# Designing a minibinder against a universal stress protein

The surface to be covered is an exposed β-strand, with its neighbouring loop and helices, on a universal stress protein from Actinomycetota.

Target sequence: MSSSPSGNTVIAAVDFSDHGEQIVREALLLARAAGSSLHLVHVAAGEPVLAGYDKEDISSFTRSARAGELTDEHRKVRELAETLTDTTGVDVHPLVIMGPASETLLTAIEELNASHIVLGTHGHGGMHHLMFGSVAQELVRRSNVPVLLVPVVKR

Starting binder, 64 residues: HKGRLSILVRQKKNGTLIIIKHDGDSIYIYDDPTIEEILEIAKSIFDLTDEEVEEVRKELEKLQ

Backbone model:
Amino acid sequence: MSSSPSGNTVIAAVDFSDHGEQIVREALLLARAAGSSLHLVHVAAGEPVLAGYDKEDISSFTRSARAGELTDEHRKVRELAETLTDTTGVDVHPLVIMGPASETLLTAIEELNASHIVLGTHGHGGMHHLMFGSVAQELVRRSNVPVLLVPVVKR
Amino acid sequence: HKGRLSILVRQKKNGTLIIIKHDGDSIYIYDDPTIEEILEIAKSIFDLTDEEVEEVRKELEKLQ
């Protein structure tokens, strides 16, 4: 292997609230430098499809509403990935992950054979209440690949 | 491009990971979703045909 010892993609963990642009910019720099692809990863709520509800007796309407939210989030990721691929020449792939954020991101690193993961230090908006601080700490402790933490500018 | 649909199941320490790939897109679903939850999400995100939904169902049922 003449260049990278492992990994052929960079993961950018993005939240499509106010902060994703900075994370994506840094991840693109890494992907270009490594000559690799980029996966734009959106972490959805840690509960399967029933955010805010405890019971499985919730109607199919509630499941369909959550699927609709995930579809909208995925569409945003896909459209951004397509735009970035077209404008930068980096192969950018969308990925939606449902589940506990740190475990799921660590799993994605393994499944995608990622060379780097890029995420924000803190901040969130929209539909989830995950603290990237604790996710970032877990990834720094447990990741076998470099973790790039991007300071998130509050608006 | 022609759609390619694949489903992978991984047993992880904290639960089951379902990986669905379609036409360059991926979705990872973690923490033991039901088959119907998986189907509704995949159909909606990947805009699957009824035939593709049944293909996903068959694959998921094999993996139980």

Every structure and every effect on binding here is a computational prediction, not a measurement. Each variant is built on the best design so far, the incumbent, and compared with it. Mutations are always in the binder, and target residues are labelled as such.

## The third strand and its surroundings

Q: Y30 sits in the binder's third strand, with no reliable contacts because the starting design cannot be placed with confidence. Is Y30L predicted to be a gain-of-affinity mutation?

A: Yes, predicted affinity improves, and Y30L is kept. L30 forms a backbone hydrogen bond with target M98 and rests against target E103 and T104. Leucine probably fits where the strands meet better than a bulky ring does.

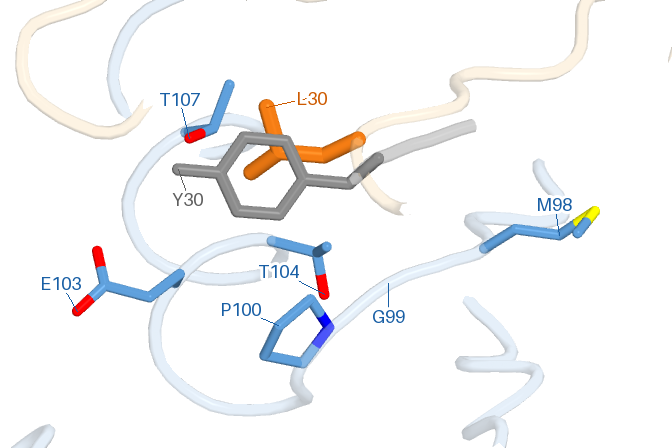
Y30L near target M98, E103 and T104, with the old side chain gray, the new one orange and target residues blue. Dashes in these pictures mark polar contacts in a single prediction; the text counts only contacts that most of the models share.

Q: R10, in the first strand, forms a salt bridge with target E111. Does R10L improve modelled recognition of the target?

A: No, modelled recognition worsens sharply, and the binder has no dependable placement. Leucine cannot pair with glutamate, which suggests that the charge helps anchor the binder.

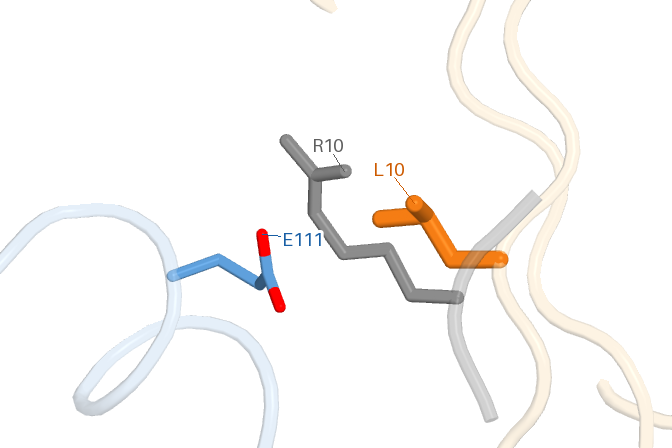
R10L overlaid on the incumbent's pose, beside target E111.

Q: F46, in the first helix, makes no consistent target contact. Is F46L expected to increase affinity?

A: Yes, an increase is expected, and F46L is kept. L46 also lacks a steady partner, but binder D25 now meets target P94, and the backbone of binder I45 hydrogen-bonds to target R78. The smaller side chain may let the helix settle differently.

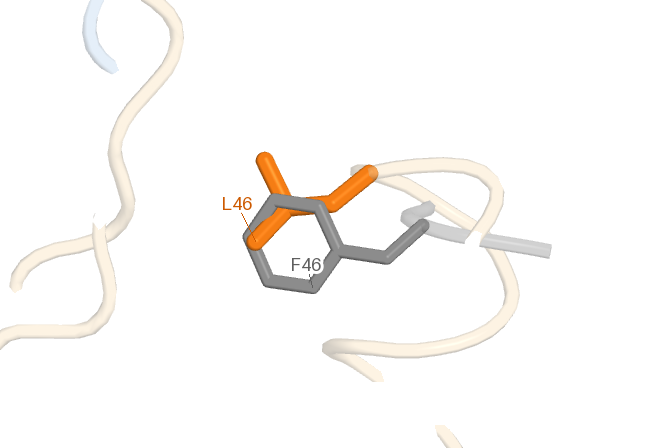
F46L, with no target residue close enough to draw.

Q: D31, in the loop after the third strand, lies against target G99. Is predicted binding preserved in the D31R variant?

A: No, it is greatly reduced, and the binder's position becomes uncertain. This loop may not accommodate a longer, oppositely charged residue as it stands.

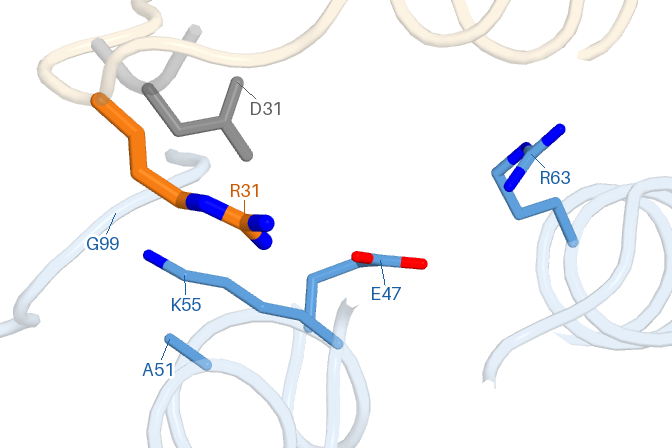
D31R with target E47, A51, K55, R63 and G99.

Q: Next along the loop, D32 has no lasting target contact. Does the D32P variant retain less predicted affinity than the incumbent?

A: No, it is predicted to hold more, and D32P is kept. P32 has no steady contact either, though binder N14 gains a hydrogen bond to target T107. Proline may stiffen the loop in a useful shape.

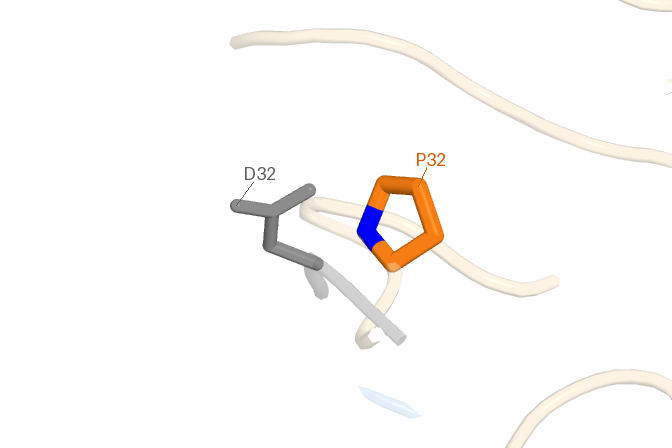
D32P, with no target residue within drawing range.

## The paired strands and the flanking helices

Q: L17, in the second strand, touches target T107 and E111, while E37, in the first helix, forms a salt bridge with target R63. Which direction does computed binding move with L17R+E37Q?

A: Steeply downward. R17 keeps target T107 and pairs with target E110 and E111, but Q37 loses target R63. Binder K12, N14 and Y28 also lose contacts with target E111, T107 and L112, respectively. The new salt bridges may displace better interactions, though neither mutation can be blamed alone.

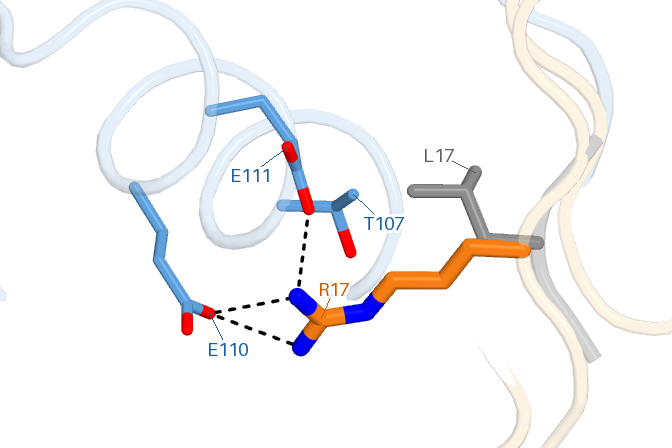
L17R with target T107, E110 and E111.

Q: L30 hydrogen-bonds to the backbone of target M98 and leans on target E103 and T104. Is L30K a predicted gain-of-affinity mutation?

A: No, it reduces predicted affinity. The backbone bond survives, but the side-chain packing goes, and binder I29 loses target M98. Charged lysine seems a poor substitute for nonpolar packing, even near a glutamate.

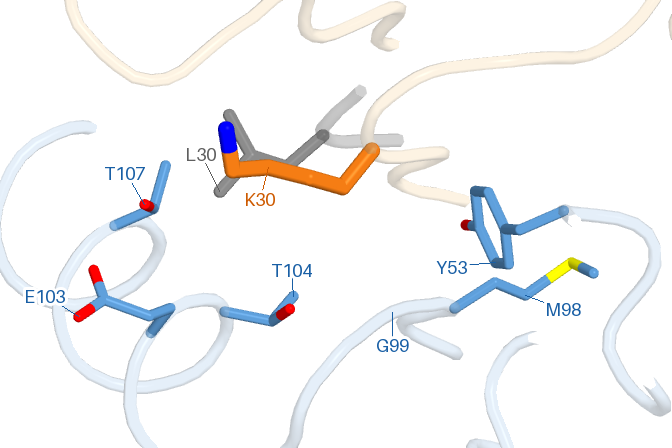
L30K with target M98, E103 and T104.

Q: D25, in the third strand, hydrogen-bonds to target H74, touches target H74 and P94, and forms a salt bridge with target R78. Does D25E confer improved recognition in the model?

A: No, modelled recognition worsens. E25 retains both polar interactions, but its packing shifts from target H74 to target R78. With charge unchanged, the extra length is the likely problem.

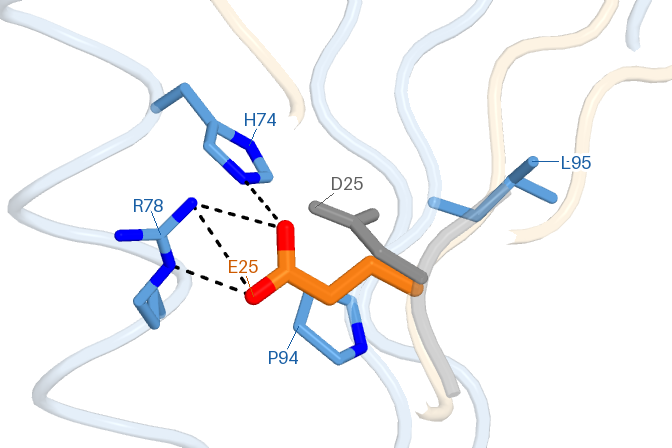
D25E with target H74, R78 and P94.

Q: Y28, midway along that strand, nestles among target L95, I97, A108, E111 and L112, and its backbone pairs with target V96 and M98. Is Y28N expected to increase affinity?

A: No; a large decrease is expected. N28 keeps the backbone bonds but packs only against target L95. Strand pairing apparently cannot make up for uncovering this largely hydrophobic patch.

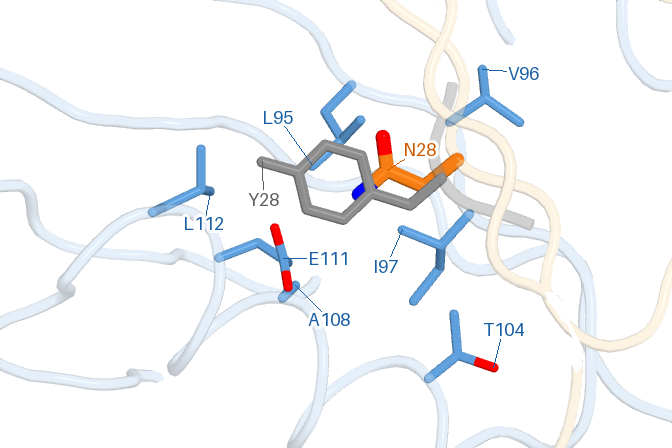
Y28N with target L95, I97, A108, E111 and L112.

Q: The strand's I29 contacts target M98, and the loop's D31 now only grazes target P100. Is predicted binding preserved in the I29W+D31R variant?

A: It is preserved and improved, and both mutations are kept. W29 lies on target M98, while R31 meets target P100 and forms a salt bridge with target E103. Binder I27 gains target V96, and binder N14 loses its hydrogen bonds to the target. D31R fares badly in its earlier setting, so binder P32 or W29 may help position it, but the pair's contributions cannot be separated.

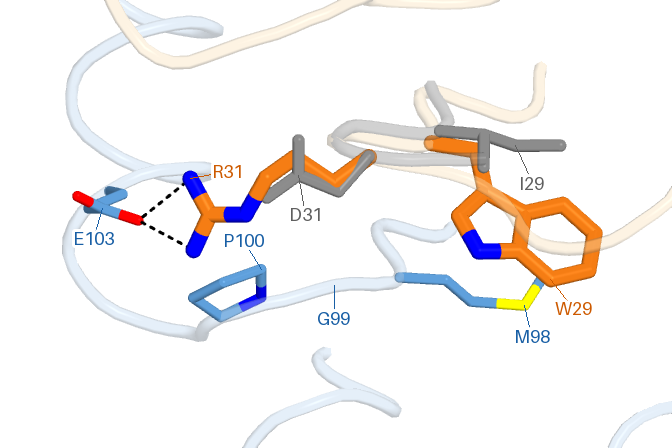
I29W+D31R with target M98, G99, P100 and E103.

Q: L30 now fits against target P100, E103 and T104, besides bonding to the backbone of target M98. Does the L30F variant retain less predicted affinity than the incumbent?

A: Yes, it is predicted to retain less. F30 loses target P100, and binder R31 loses its salt bridge. A flat ring probably matches this site less well than branched leucine.

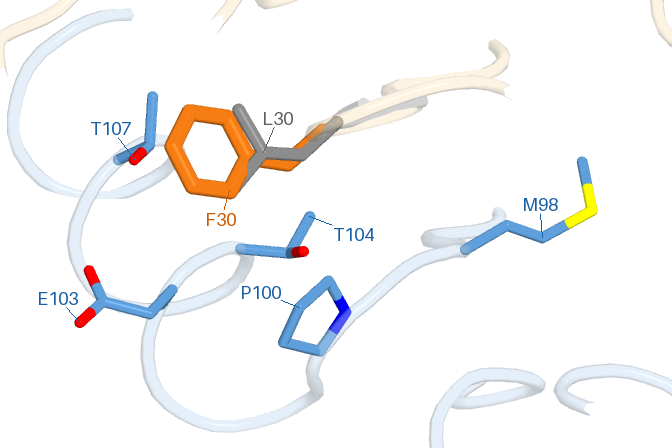
L30F with target M98, P100, E103 and T104.

Q: W29 covers target M98, and the L30 side chain meets target P100, E103 and T104. Which direction does computed binding move with W29F+L30M?

A: Downward. F29 still touches target M98, while M30 trades target E103 for target T107. Binder Y28 loses target L112, and binder R31 loses its salt bridge. The strand may sit less snugly, through either mutation or both.

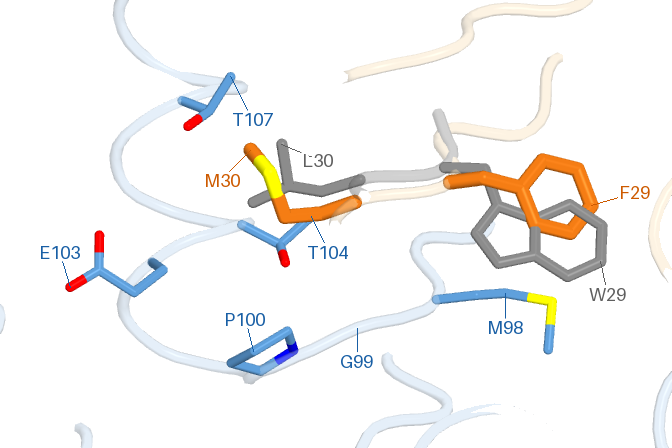
W29F+L30M with target M98, P100, E103, T104 and T107.

## The binder's helix, loops and sheet

Q: E37, on the helix, rests against target R63, now without a salt bridge. Is E37I predicted to be a gain-of-affinity mutation?

A: No, predicted affinity is about unchanged, and the incumbent stays. I37 touches the same arginine, suggesting that this contact does not need a charge.

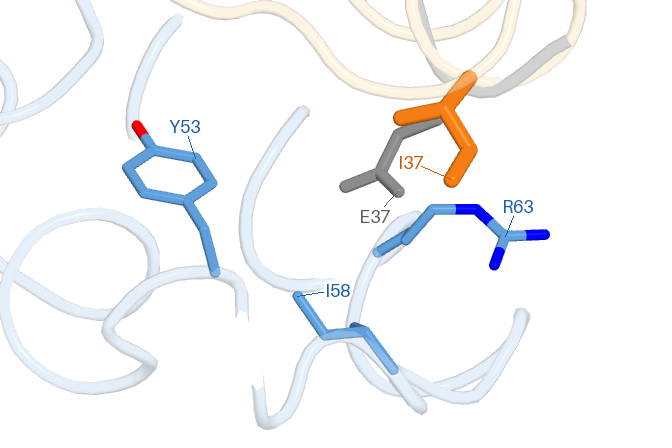
E37I with target Y53, I58 and R63.

Q: N14, in a loop, only brushes target E103 and T107. Does N14K improve modelled recognition?

A: No; modelled recognition is essentially unaffected, and N14 stays. K14 contacts target E103 but approaches the like-charged target R142, and binder R31 loses its salt bridge. Gains and losses may cancel.

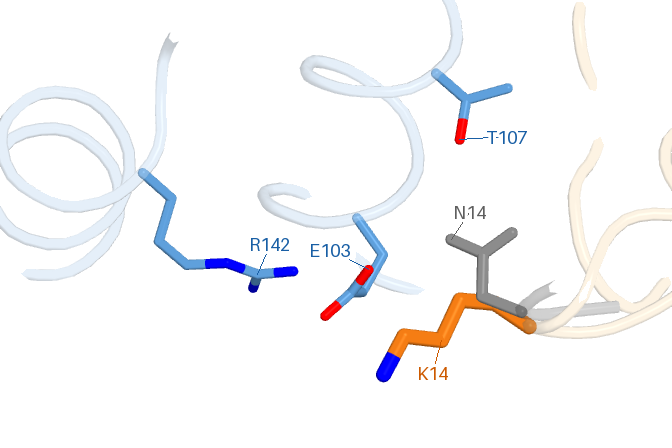
N14K with target E103, T107 and R142.

Q: E40, on the helix, makes glancing contact with target S60 and S64. Is E40R expected to increase affinity?

A: No; no real change is expected, and E40 stays. R40 just reaches target S64, so the position is probably too peripheral for charge reversal to matter.

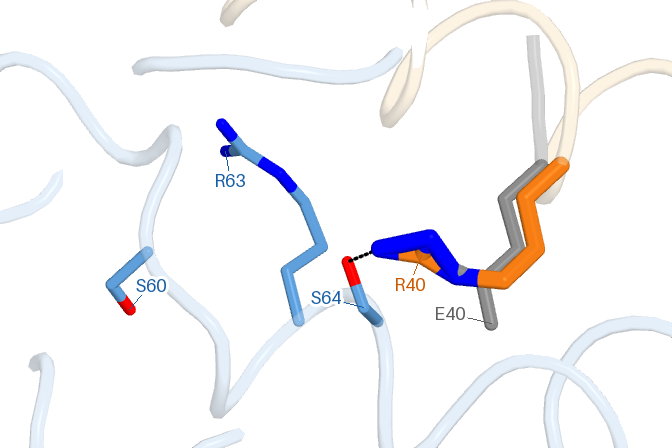
E40R with target S60, R63 and S64.

Q: S26, in the third strand, pairs backbone to backbone with target V96. Is predicted binding preserved in the S26R variant?

A: No, it falls sharply, and no convincing pose remains. Arginine has the same backbone groups, so its bulk or charge may obstruct strand pairing.

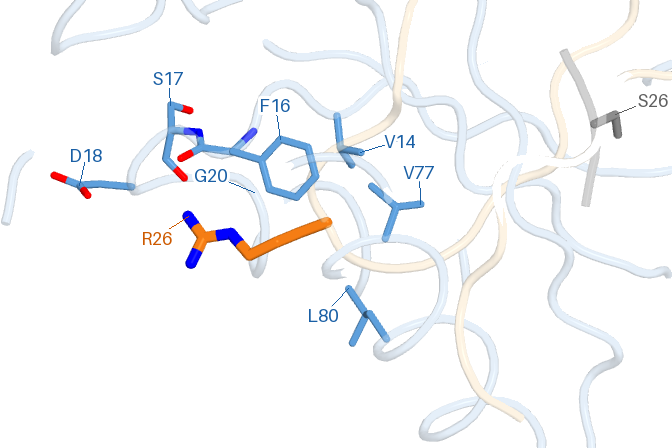
S26R overlaid on the incumbent's pose, with target residues including F16, D18, V77 and L80.

Q: Further along the strand, L30 still packs against target P100, E103 and T104. Does the L30W variant retain less predicted affinity than the incumbent?

A: Yes, it is predicted to retain far less. W30 keeps the backbone bond but loses target E103, and binder R31 loses both target P100 and E103. The large ring probably crowds the adjoining loop.

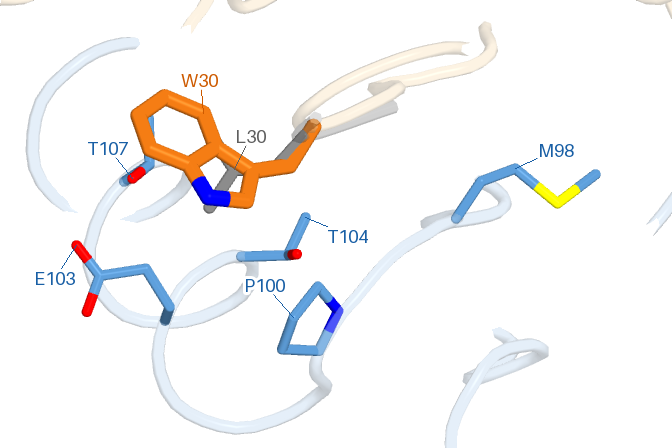
L30W with target M98, P100, E103 and T104.

Q: D23, in the loop before the third strand, has no regular target partner. Which direction does computed binding move with D23N?

A: It stays roughly flat, and D23 is retained. N23 finds no steady partner either, so this charge appears to matter little.

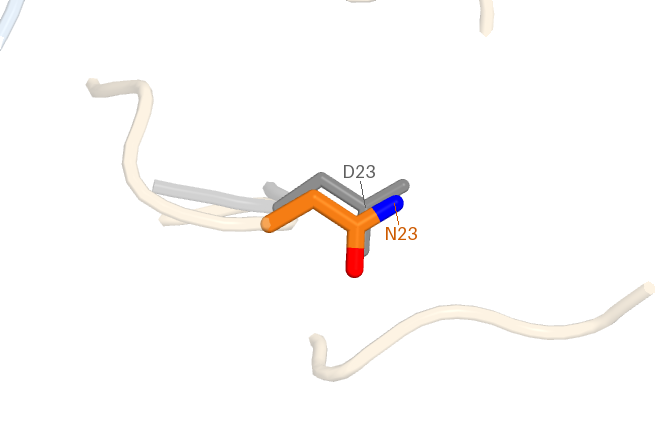
D23N, with no target residue near enough to show.

## What the target wants

The best design carries I29W+Y30L+D31R+D32P+F46L and is predicted to bind far better than the start, with a confidently modelled interface.

Final sequence: HKGRLSILVRQKKNGTLIIIKHDGDSIYWLRPPTIEEILEIAKSILDLTDEEVEEVRKELEKLQ

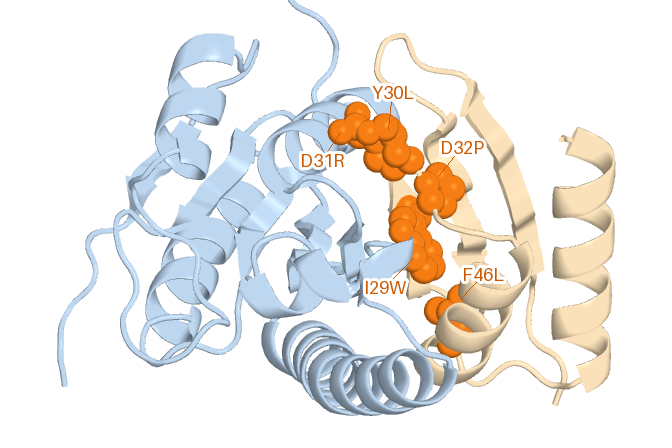
The final complex, with the target pale blue, the binder pale orange and side chains that differ from the start as orange spheres.

The predictions favor a binder strand whose positions 26, 28 and 30 pair with the backbone of target V96 and M98. Along it, they prefer a short acid at 25 for target H74 and R78, small serine over arginine at 26, and a large aromatic at 28 for the hydrophobic patch. At 30 they favor compact, nonpolar leucine over aromatic rings or lysine. Tryptophan at 29 and arginine at 31 are favored together, with proline already at 32.

Around the strand, the predictions favor a positive charge at binder position 10 facing target E111 and, apparently indirectly, leucine at 46. Binder positions 14, 23, 37 and 40 tolerate the single mutations tried. The changes to avoid are those that crowd the paired strand, strip its hydrophobic packing, or add salt bridges at the expense of existing contacts, as L17R+E37Q does.